Researcher: The target is a PocR domain-containing protein from the Patescibacteria group.

Target sequence: MAEKQFSERARWFLQNLQRLQDDFAESVGGQIVTTDKEGNLVTKMSGAQRVCKLIMGTEKGKTKCGEAYKTALSLVKTMKEPAFMDCYAGYASLWVPIKINGKIVGSITGCGGRYDRGESREALREKFSKLADELGISDKEDFLKAAVDEIKPVVTLAEEEVLKEVFGE

Starting minibinder: NAKAALKRLVALIQAFAIKAEVLQFGKDADVEEKRRELEKVLEEKEIDEKERKELLKKFDNVVEKVKAYN

The predicted pose of the binder on its target:
């Protein structure tokens, strides 16, 4: 059905890209997705965490995450190097360009790392409660469980300092 | 340590990106240039020799997959 809307070459490419991404995500234990040059997703998210599924299940979440993808892609295009930034939900994300003949045609991101800056669980739940309200999420307790308790990896202060050192400011 | 682990993660993602580039424009891609680019990334991120060989082998497998389709 959806595959018949693409040429045979494009379907072959997308299928193999998805498999390569799935295998990579499994090997690193991470959440990985690939975008085109406009920041649109061209793969299903590999290793997708529940919090991202819940956010992307809302209209505002789709819009806000999409805006963040476009911002990240613009940064990668400007720097022409891997870029580090916070996603819409405030998690860590690392963006790596895909280049054809020196031109950036898309990106790959590893994302979903929650910072551990010494905030109490209660403080984190309050922060994400406000996000749930912004998104219109009805089952707030379930969202908080996904956003605070289930989210991995956890990015320590030491790791955050290394991210800043390696990628600069 | 955390710095070495982060460098390795970045290198792995960059290696994946290079494979995706070859997959996307296989007949139009300069495979030798992409292989040199991968070798440079692995050296710059200080990936050990054993893992470099495995990553280059995985790259070569993608190249063969592209050749088989074309």
């Amino acid at each position: 059905m959806a595959e018949k809307q693409f040429s045979e070459r494009a379907r072959w490419f997308l299928q193999n890209l998805q498999r390569l991404q799935d295998d990579f995500a499994e090997s690193v234990g991470g959440q990985i997705v690939t975008t085109d040059k406009e920041g649109n997703l061209v793969t299903k998210m590999s290793g997708a965490q529940r919090v991202c599924k819940l956010i992307m299940g809302t209209e505002k979440g789709k819009t806000k995450c999409g805006e963040a993808y476009k911002t990240a892609l613009s940064l990668v295009k400007t720097m022409k190097e891997p870029a580090f930034m916070d996603c819409y939900a405030g998690y860590a994300s690392l963006w790596v360009p895909i280049k054809i003949n020196g031109k950036i045609v898309g990106s790959i991101t590893g994302c979903g790392g929650r910072y551990d800056r010494g905030e109490s669980r209660e403080a984190l739940r309050e922060k994400f409660s406000k996000l749930a309200d912004e998104l219109g999420i009805s089952d707030k307790e379930d969202f908080l469980k996904a956003a605070v308790d289930e989210i991995k990896p956890v990015v320590t202060l030491a790791e955050e300092e290394v991210l800043k050192e390696v990628f600069g400011e | 340590n955390a710095k070495a682990a982060l460098k390795r993660l970045v290198a792995l993602i960059q290696a994946f990106a290079i494979k995706a580039e070859v997959l996307q424009f296989g007949k139009d891609a300069d495979v030798e240039e992409k292989r040199r680019e991968l070798e440079k990334v692995l050296e710059e991120k200080e990936i050990d020799e054993k893992e470099r060989k495995e990553l280059l082998k995985k790259f070569d497998n993608v190249v063969e997959k592209v050749k088989a389709y074309n």

Modeller: All structures and binding outcomes here are computed predictions, not measurements.

Researcher: The first candidate is L23D. Binder Leu23 rests against target Trp12, Phe13 and Asn16, and its backbone hydrogen-bonds to Arg9. What happens?

Modeller: Predicted affinity is much lower, and no reliable binding mode emerges. Aspartate probably pays heavily for burying its charge against aromatic rings.

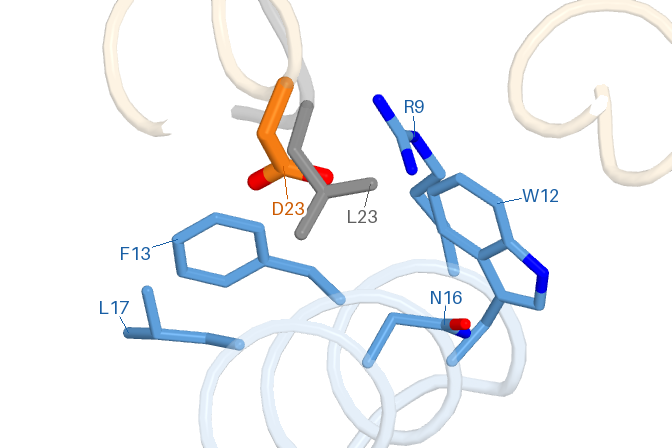
L23D overlaid on the earlier pose, with the old side chain gray, the new one orange, and target Arg9, Trp12, Phe13 and Asn16 blue. Each close-up shows one of several predicted models, with close polar atoms joined by dashes; the text follows the consensus of the predictions, so the two can differ.

Researcher: What about L23F with V10N, where binder Val10 touches target Phe167?

Modeller: The pair is computed to be strongly unfavorable, leaving the binder's placement uncertain. Lost hydrophobic contact at 10 or crowding at 23 could be responsible.

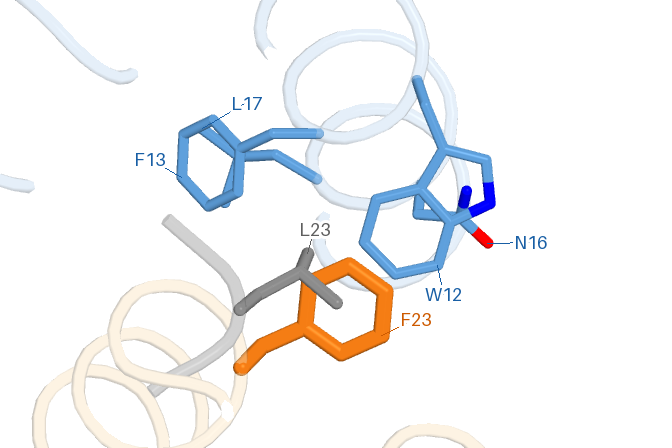
L23F beside target Trp12, Phe13, Asn16 and Leu17.

Researcher: And K34Y? Lys34, on the binder's second helix, only grazes target Lys99.

Modeller: It is predicted to weaken binding greatly, with no dependable pose. So marginal a contact does not explain the result.

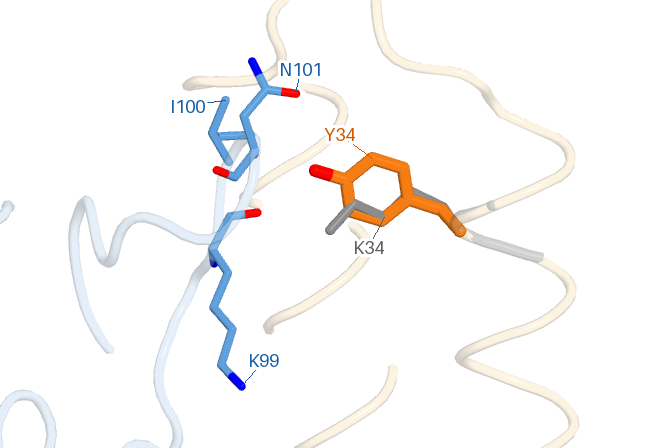
K34Y overlaid on the earlier pose, near target Lys99, Ile100 and Asn101.

Researcher: How does L23R fare, replacing the leucine against target Trp12 and Phe13?

Modeller: Predicted affinity is far lower, and the complex is poorly defined. Either charge seems unwelcome on this largely nonpolar patch.

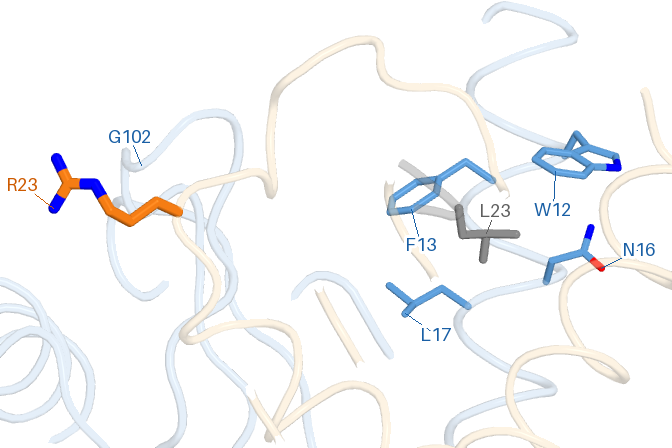
L23R overlaid on the earlier pose, by target Trp12, Phe13 and Asn16.

Researcher: Consider V10L with Y69Q. Binder Val10 meets target Phe167, while Tyr69, on the binder's third helix, lies against target Arg9 and Trp12.

Modeller: This is computed to be unfavorable. Leu10 keeps its contact, but Gln69 retains only Trp12. Binder Lys65 also loses target Trp12, and binder Glu21 its hydrogen bond to target Lys99. Removing tyrosine's broad ring may contribute.

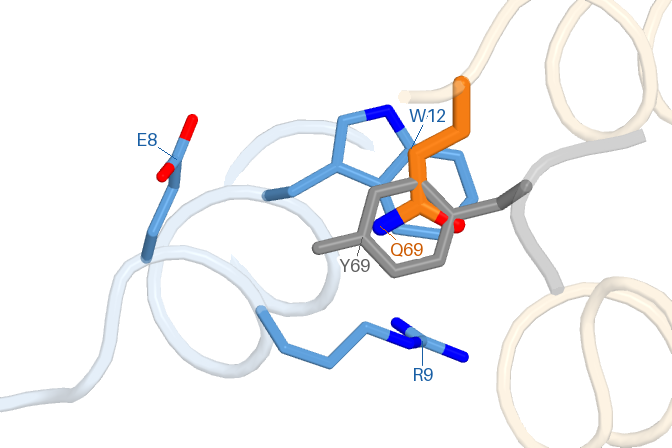
Y69Q with target Glu8, Arg9 and Trp12.

Researcher: What of F16V with L23F? Binder Phe16 sits among target Leu17, Leu20, Gln21, Phe24 and Ile108, next to the patch binder Leu23 covers.

Modeller: Together they are predicted to weaken binding severely, and no convincing complex forms. Valine may underfill the pocket, though L23F could also be to blame.

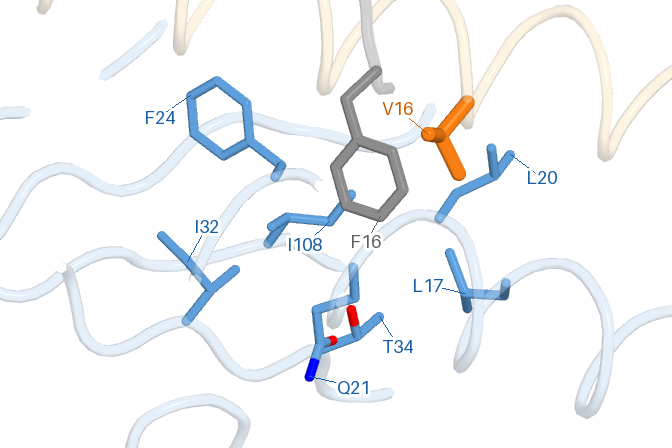
F16V among target Leu17, Leu20, Gln21, Phe24 and Ile108.

Researcher: And I13K? Binder Ile13 nestles against target Phe24, Leu94, Val96 and Ile108.

Modeller: Predicted affinity is much lower, with no trustworthy placement. Lysine would presumably bury an unpaired charge in this hydrophobic pocket.

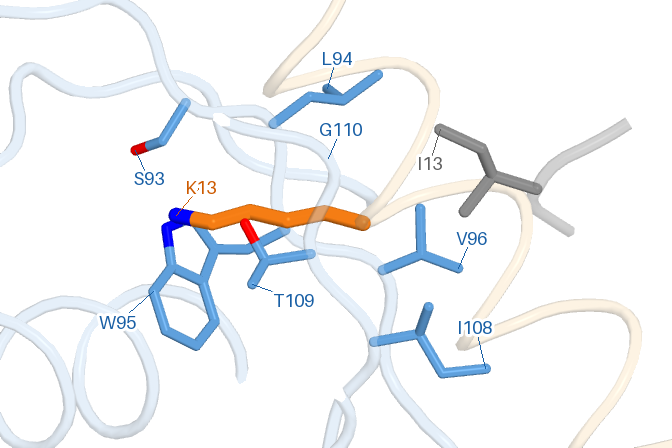
I13K overlaid on the earlier pose, facing target Leu94, Val96 and Ile108.

Researcher: Next is K3Q with F25W. Binder Lys3 contacts target Val162, and binder Phe25 contacts target Ile100.

Modeller: The combination is predicted to weaken binding, so the start remains the working design. Gln3 only brushes Val162. Trp25 keeps Ile100 and adds target Asn101, but binder Glu21 loses its hydrogen bond to target Lys99, perhaps because the larger ring disturbs the local fit.

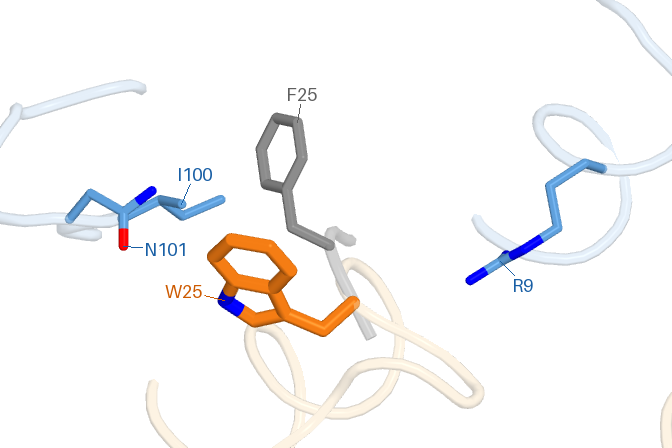
F25W near target Arg9, Ile100 and Asn101.

Researcher: What about L6I with F25Q? Binder Leu6 touches target Val162, Leu163 and Val166, and binder Phe25 leans on target Ile100.

Modeller: Predicted affinity is much higher, and this becomes the working design. Ile6 trades Val166 for target Glu159, Gln25 keeps Ile100, and binder Ala2 gains target Ala158. Isoleucine may seat the helix better, or glutamine may suit a partly exposed edge; neither mutation is isolated.

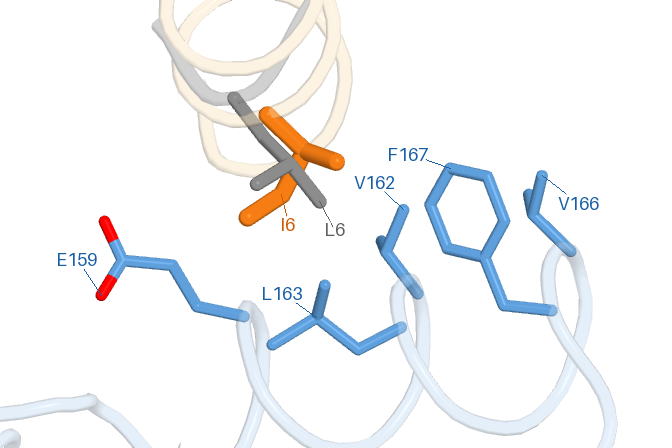
L6I with target Glu159, Val162, Leu163 and Val166.

Researcher: On that background, how about L23F with K58I? Binder Leu23 covers target Trp12, Phe13, Asn16 and Leu17; binder Lys58 has no consistent partner.

Modeller: They are computed to be highly unfavorable, with no settled pose. Every candidate containing Phe23 shares that result, suggesting the ring fits poorly, although it never appears alone.

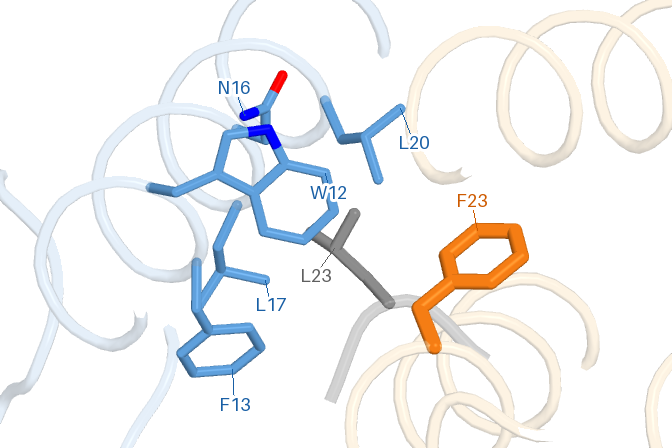
L23F overlaid on the earlier pose, against target Trp12, Phe13, Asn16 and Leu17.

Researcher: And A2R with I6Y? Binder Ala2 meets target Ala158 and Glu159; binder Ile6 meets target Glu159, Val162 and Leu163.

Modeller: Predicted affinity is far lower. Arg2 merely skims Glu159, while Tyr6 keeps isoleucine's partners. Binder Leu12 gains target Val28, but losses include binder Ile13's contact with target Ile108 and binder Gln14's with target Val96. Added bulk may tilt the helix.

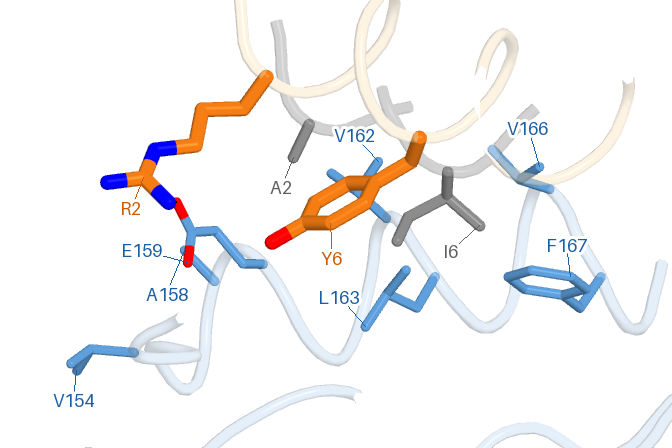
I6Y and A2R beside target Ala158, Glu159, Val162 and Leu163.

Researcher: Take E21L with K65Q. Binder Glu21 touches target Ile98 and hydrogen-bonds to the Lys99 backbone. Binder Lys65 touches target Trp12 and hydrogen-bonds to Asn16, near the like-charged Arg19.

Modeller: This is predicted to weaken binding sharply. The binder shifts, neither new residue holds a lasting contact, and binder Ala2 and Leu9 lose their packing. The lost hydrogen bonds may have helped orient it.

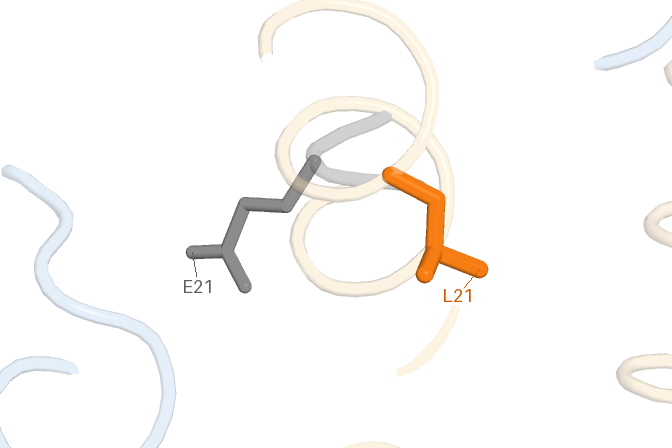
E21L with the old binder overlaid on the new pose and no target residue close enough to draw.

Researcher: What about I6Y with Q24N? Binder Ile6 sits by target Val162; binder Gln24 touches target Phe13 and Ile100, its backbone bonding to Arg9.

Modeller: The pair is computed to be very unfavorable. Asn24 preserves those contacts and binder Gln25 gains a hydrogen bond to target Asn101, but Tyr6 loses Val162, and binder Ile13, Gln14 and Phe16 each shed packing. Both Tyr6 candidates loosen this central region, which hints that tyrosine is too large.

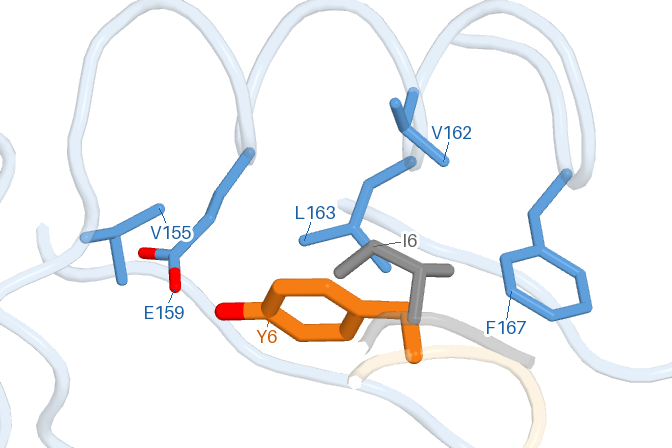
I6Y near target Glu159, Val162 and Leu163.

Researcher: And L12V with G26D? Binder Leu12 rests on target Phe24; Gly26, in a binder loop, scarcely reaches target Arg9.

Modeller: Predicted affinity is much lower. Both contacts persist, though binder Lys65 lets go of target Asn16. The local contacts explain little; the loop may need glycine's flexibility.

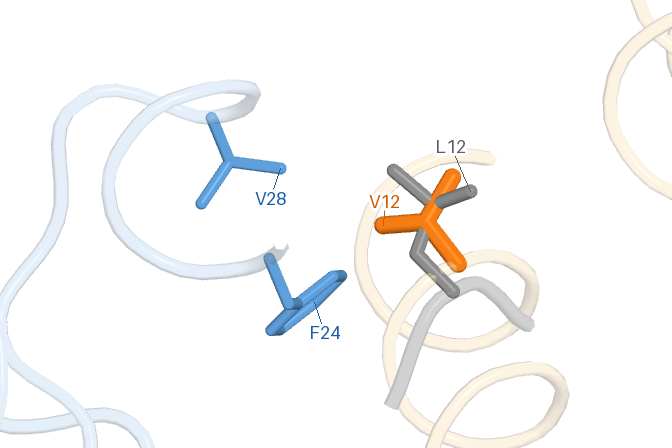
L12V with target Phe24 and Val28.

Researcher: Next is F16Y with Y69L. Binder Phe16 contacts target Leu20, Gln21, Phe24 and Ile108; binder Tyr69 contacts target Arg9 and Trp12.

Modeller: They are predicted to weaken binding substantially. Those contacts survive, and Tyr16 adds target Leu17 and a hydrogen bond to Thr34, but binder Leu9 and Gln14 lose target Leu94 and Val96, respectively. Burying a hydroxyl may cost more than its bond repays, though Y69L could contribute.

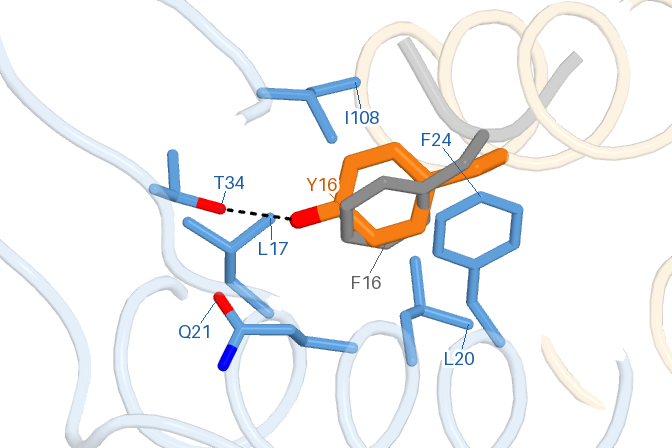
F16Y among target Leu17, Leu20, Phe24, Thr34 and Ile108.

Researcher: How about K3M with E21I? Binder Lys3 now only brushes target Val162, while binder Glu21 bonds to the backbone of target Lys99.

Modeller: Predicted affinity is far lower, and the binder finds no clear position. Isoleucine, like leucine earlier, cannot make glutamate's hydrogen bond, a plausible cause that neither candidate isolates.

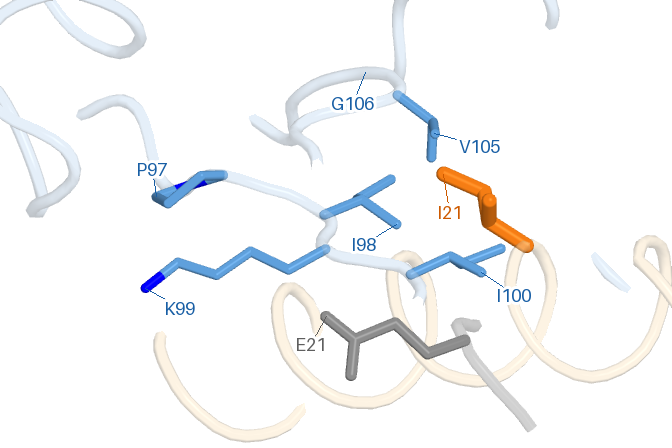
E21I overlaid on the earlier pose, beside target Ile98, Lys99 and Ile100.

Researcher: And I13F, replacing the isoleucine against target Phe24, Leu94, Val96 and Ile108?

Modeller: It is predicted to strengthen binding and joins the working design. Binder Phe13 keeps those partners and adds target Ile32, Thr109 and Gly110. Fuller occupation of the pocket probably outweighs binder Gln14 losing target Val96.

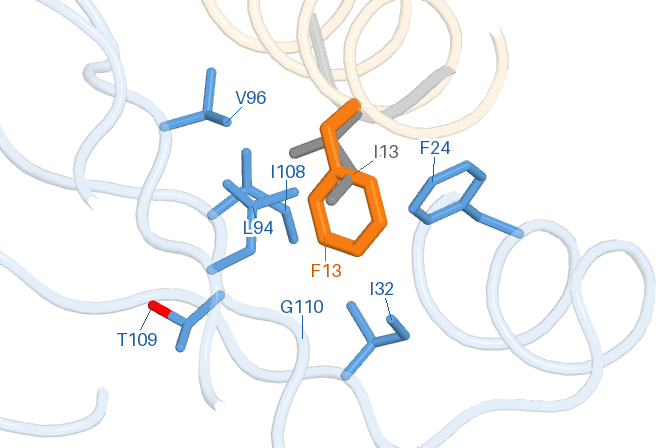
I13F among target Phe24, Ile32, Leu94, Val96 and Ile108.

Researcher: What does Y69H do, where tyrosine lies against target Arg9 and Trp12?

Modeller: Predicted affinity is about the same, so Tyr69 stays. His69 touches and hydrogen-bonds to Trp12 but leaves Arg9, which also loses its bonds to the backbone of binder Leu23 and Gln24. Gains and losses may cancel.

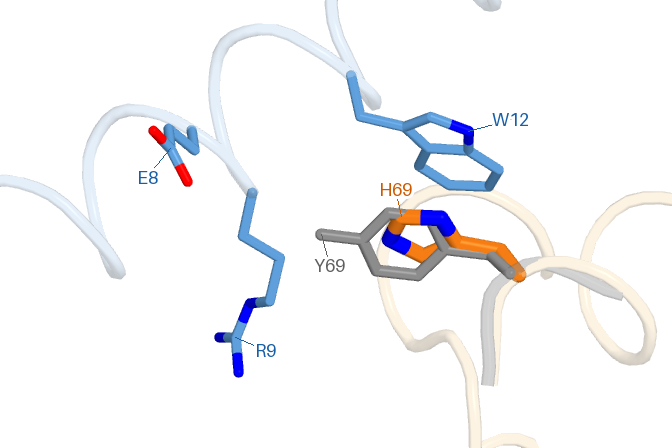
Y69H with target Glu8, Arg9 and Trp12.

Researcher: And Q24L with K65L? Binder Gln24 contacts target Arg9, Phe13 and Ile100; binder Lys65 contacts target Trp12 and Asn16, near Arg19.

Modeller: The pair is computed to be roughly neutral and is not kept. Both leucines preserve the packing, and the backbone bond to Arg9 survives, so nonpolar contact may suffice here. Removing the charge near Arg19 brings no evident net gain.

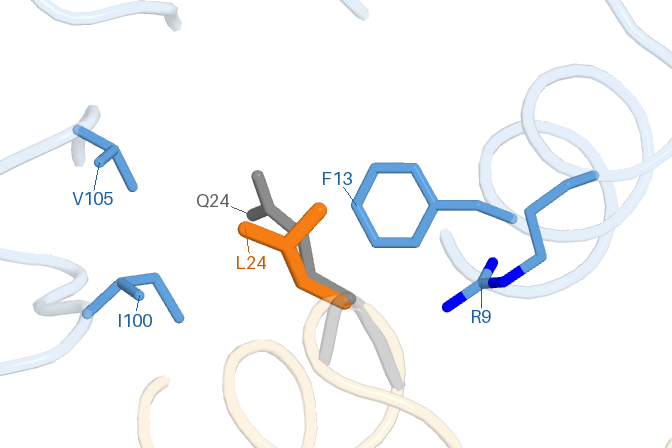
Q24L beside target Arg9, Phe13 and Ile100.

Researcher: Which design ranks best overall?

Modeller: The one carrying L6I, I13F and F25Q, with a confidently modelled interface and much higher predicted affinity than the start.

Its sequence: NAKAAIKRLVALFQAFAIKAEVLQQGKDADVEEKRRELEKVLEEKEIDEKERKELLKKFDNVVEKVKAYN

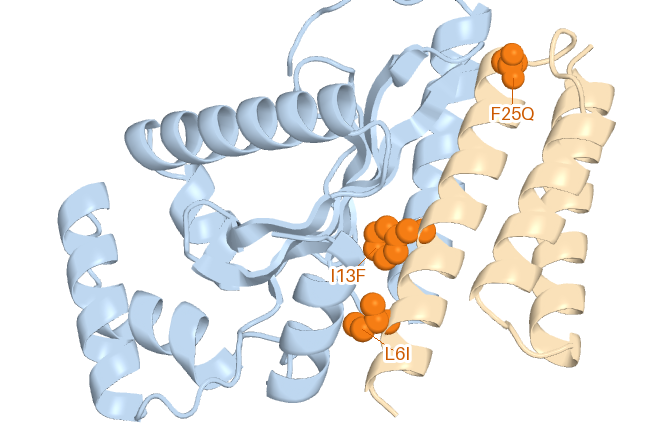
The final complex, with the target pale blue, the binder pale orange and side chains differing from the start as orange spheres.

Researcher: What does this target want from a binder?

Modeller: The predictions favor a hydrophobic face on the binder's first helix: phenylalanine at 13 against the target's strands, phenylalanine at 16 beside target Leu20 and Phe24, and leucine at 23 against target Trp12 and Phe13. Paired mutations suggest, less firmly, a small residue at binder position 2, isoleucine at 6, leucine at 12, glutamine at 25, glycine at 26, and glutamate at 21 to bond with the backbone of target Lys99. Tyrosine or histidine suits 69, while 24 and 65 together tolerate leucine.

They disfavor charge at 13 or 23 and, for unclear reasons, tyrosine at 34. Rings at 6 or 23, a smaller or hydroxyl-bearing residue at 16, and nonpolar replacements at 21 are probably also best avoided.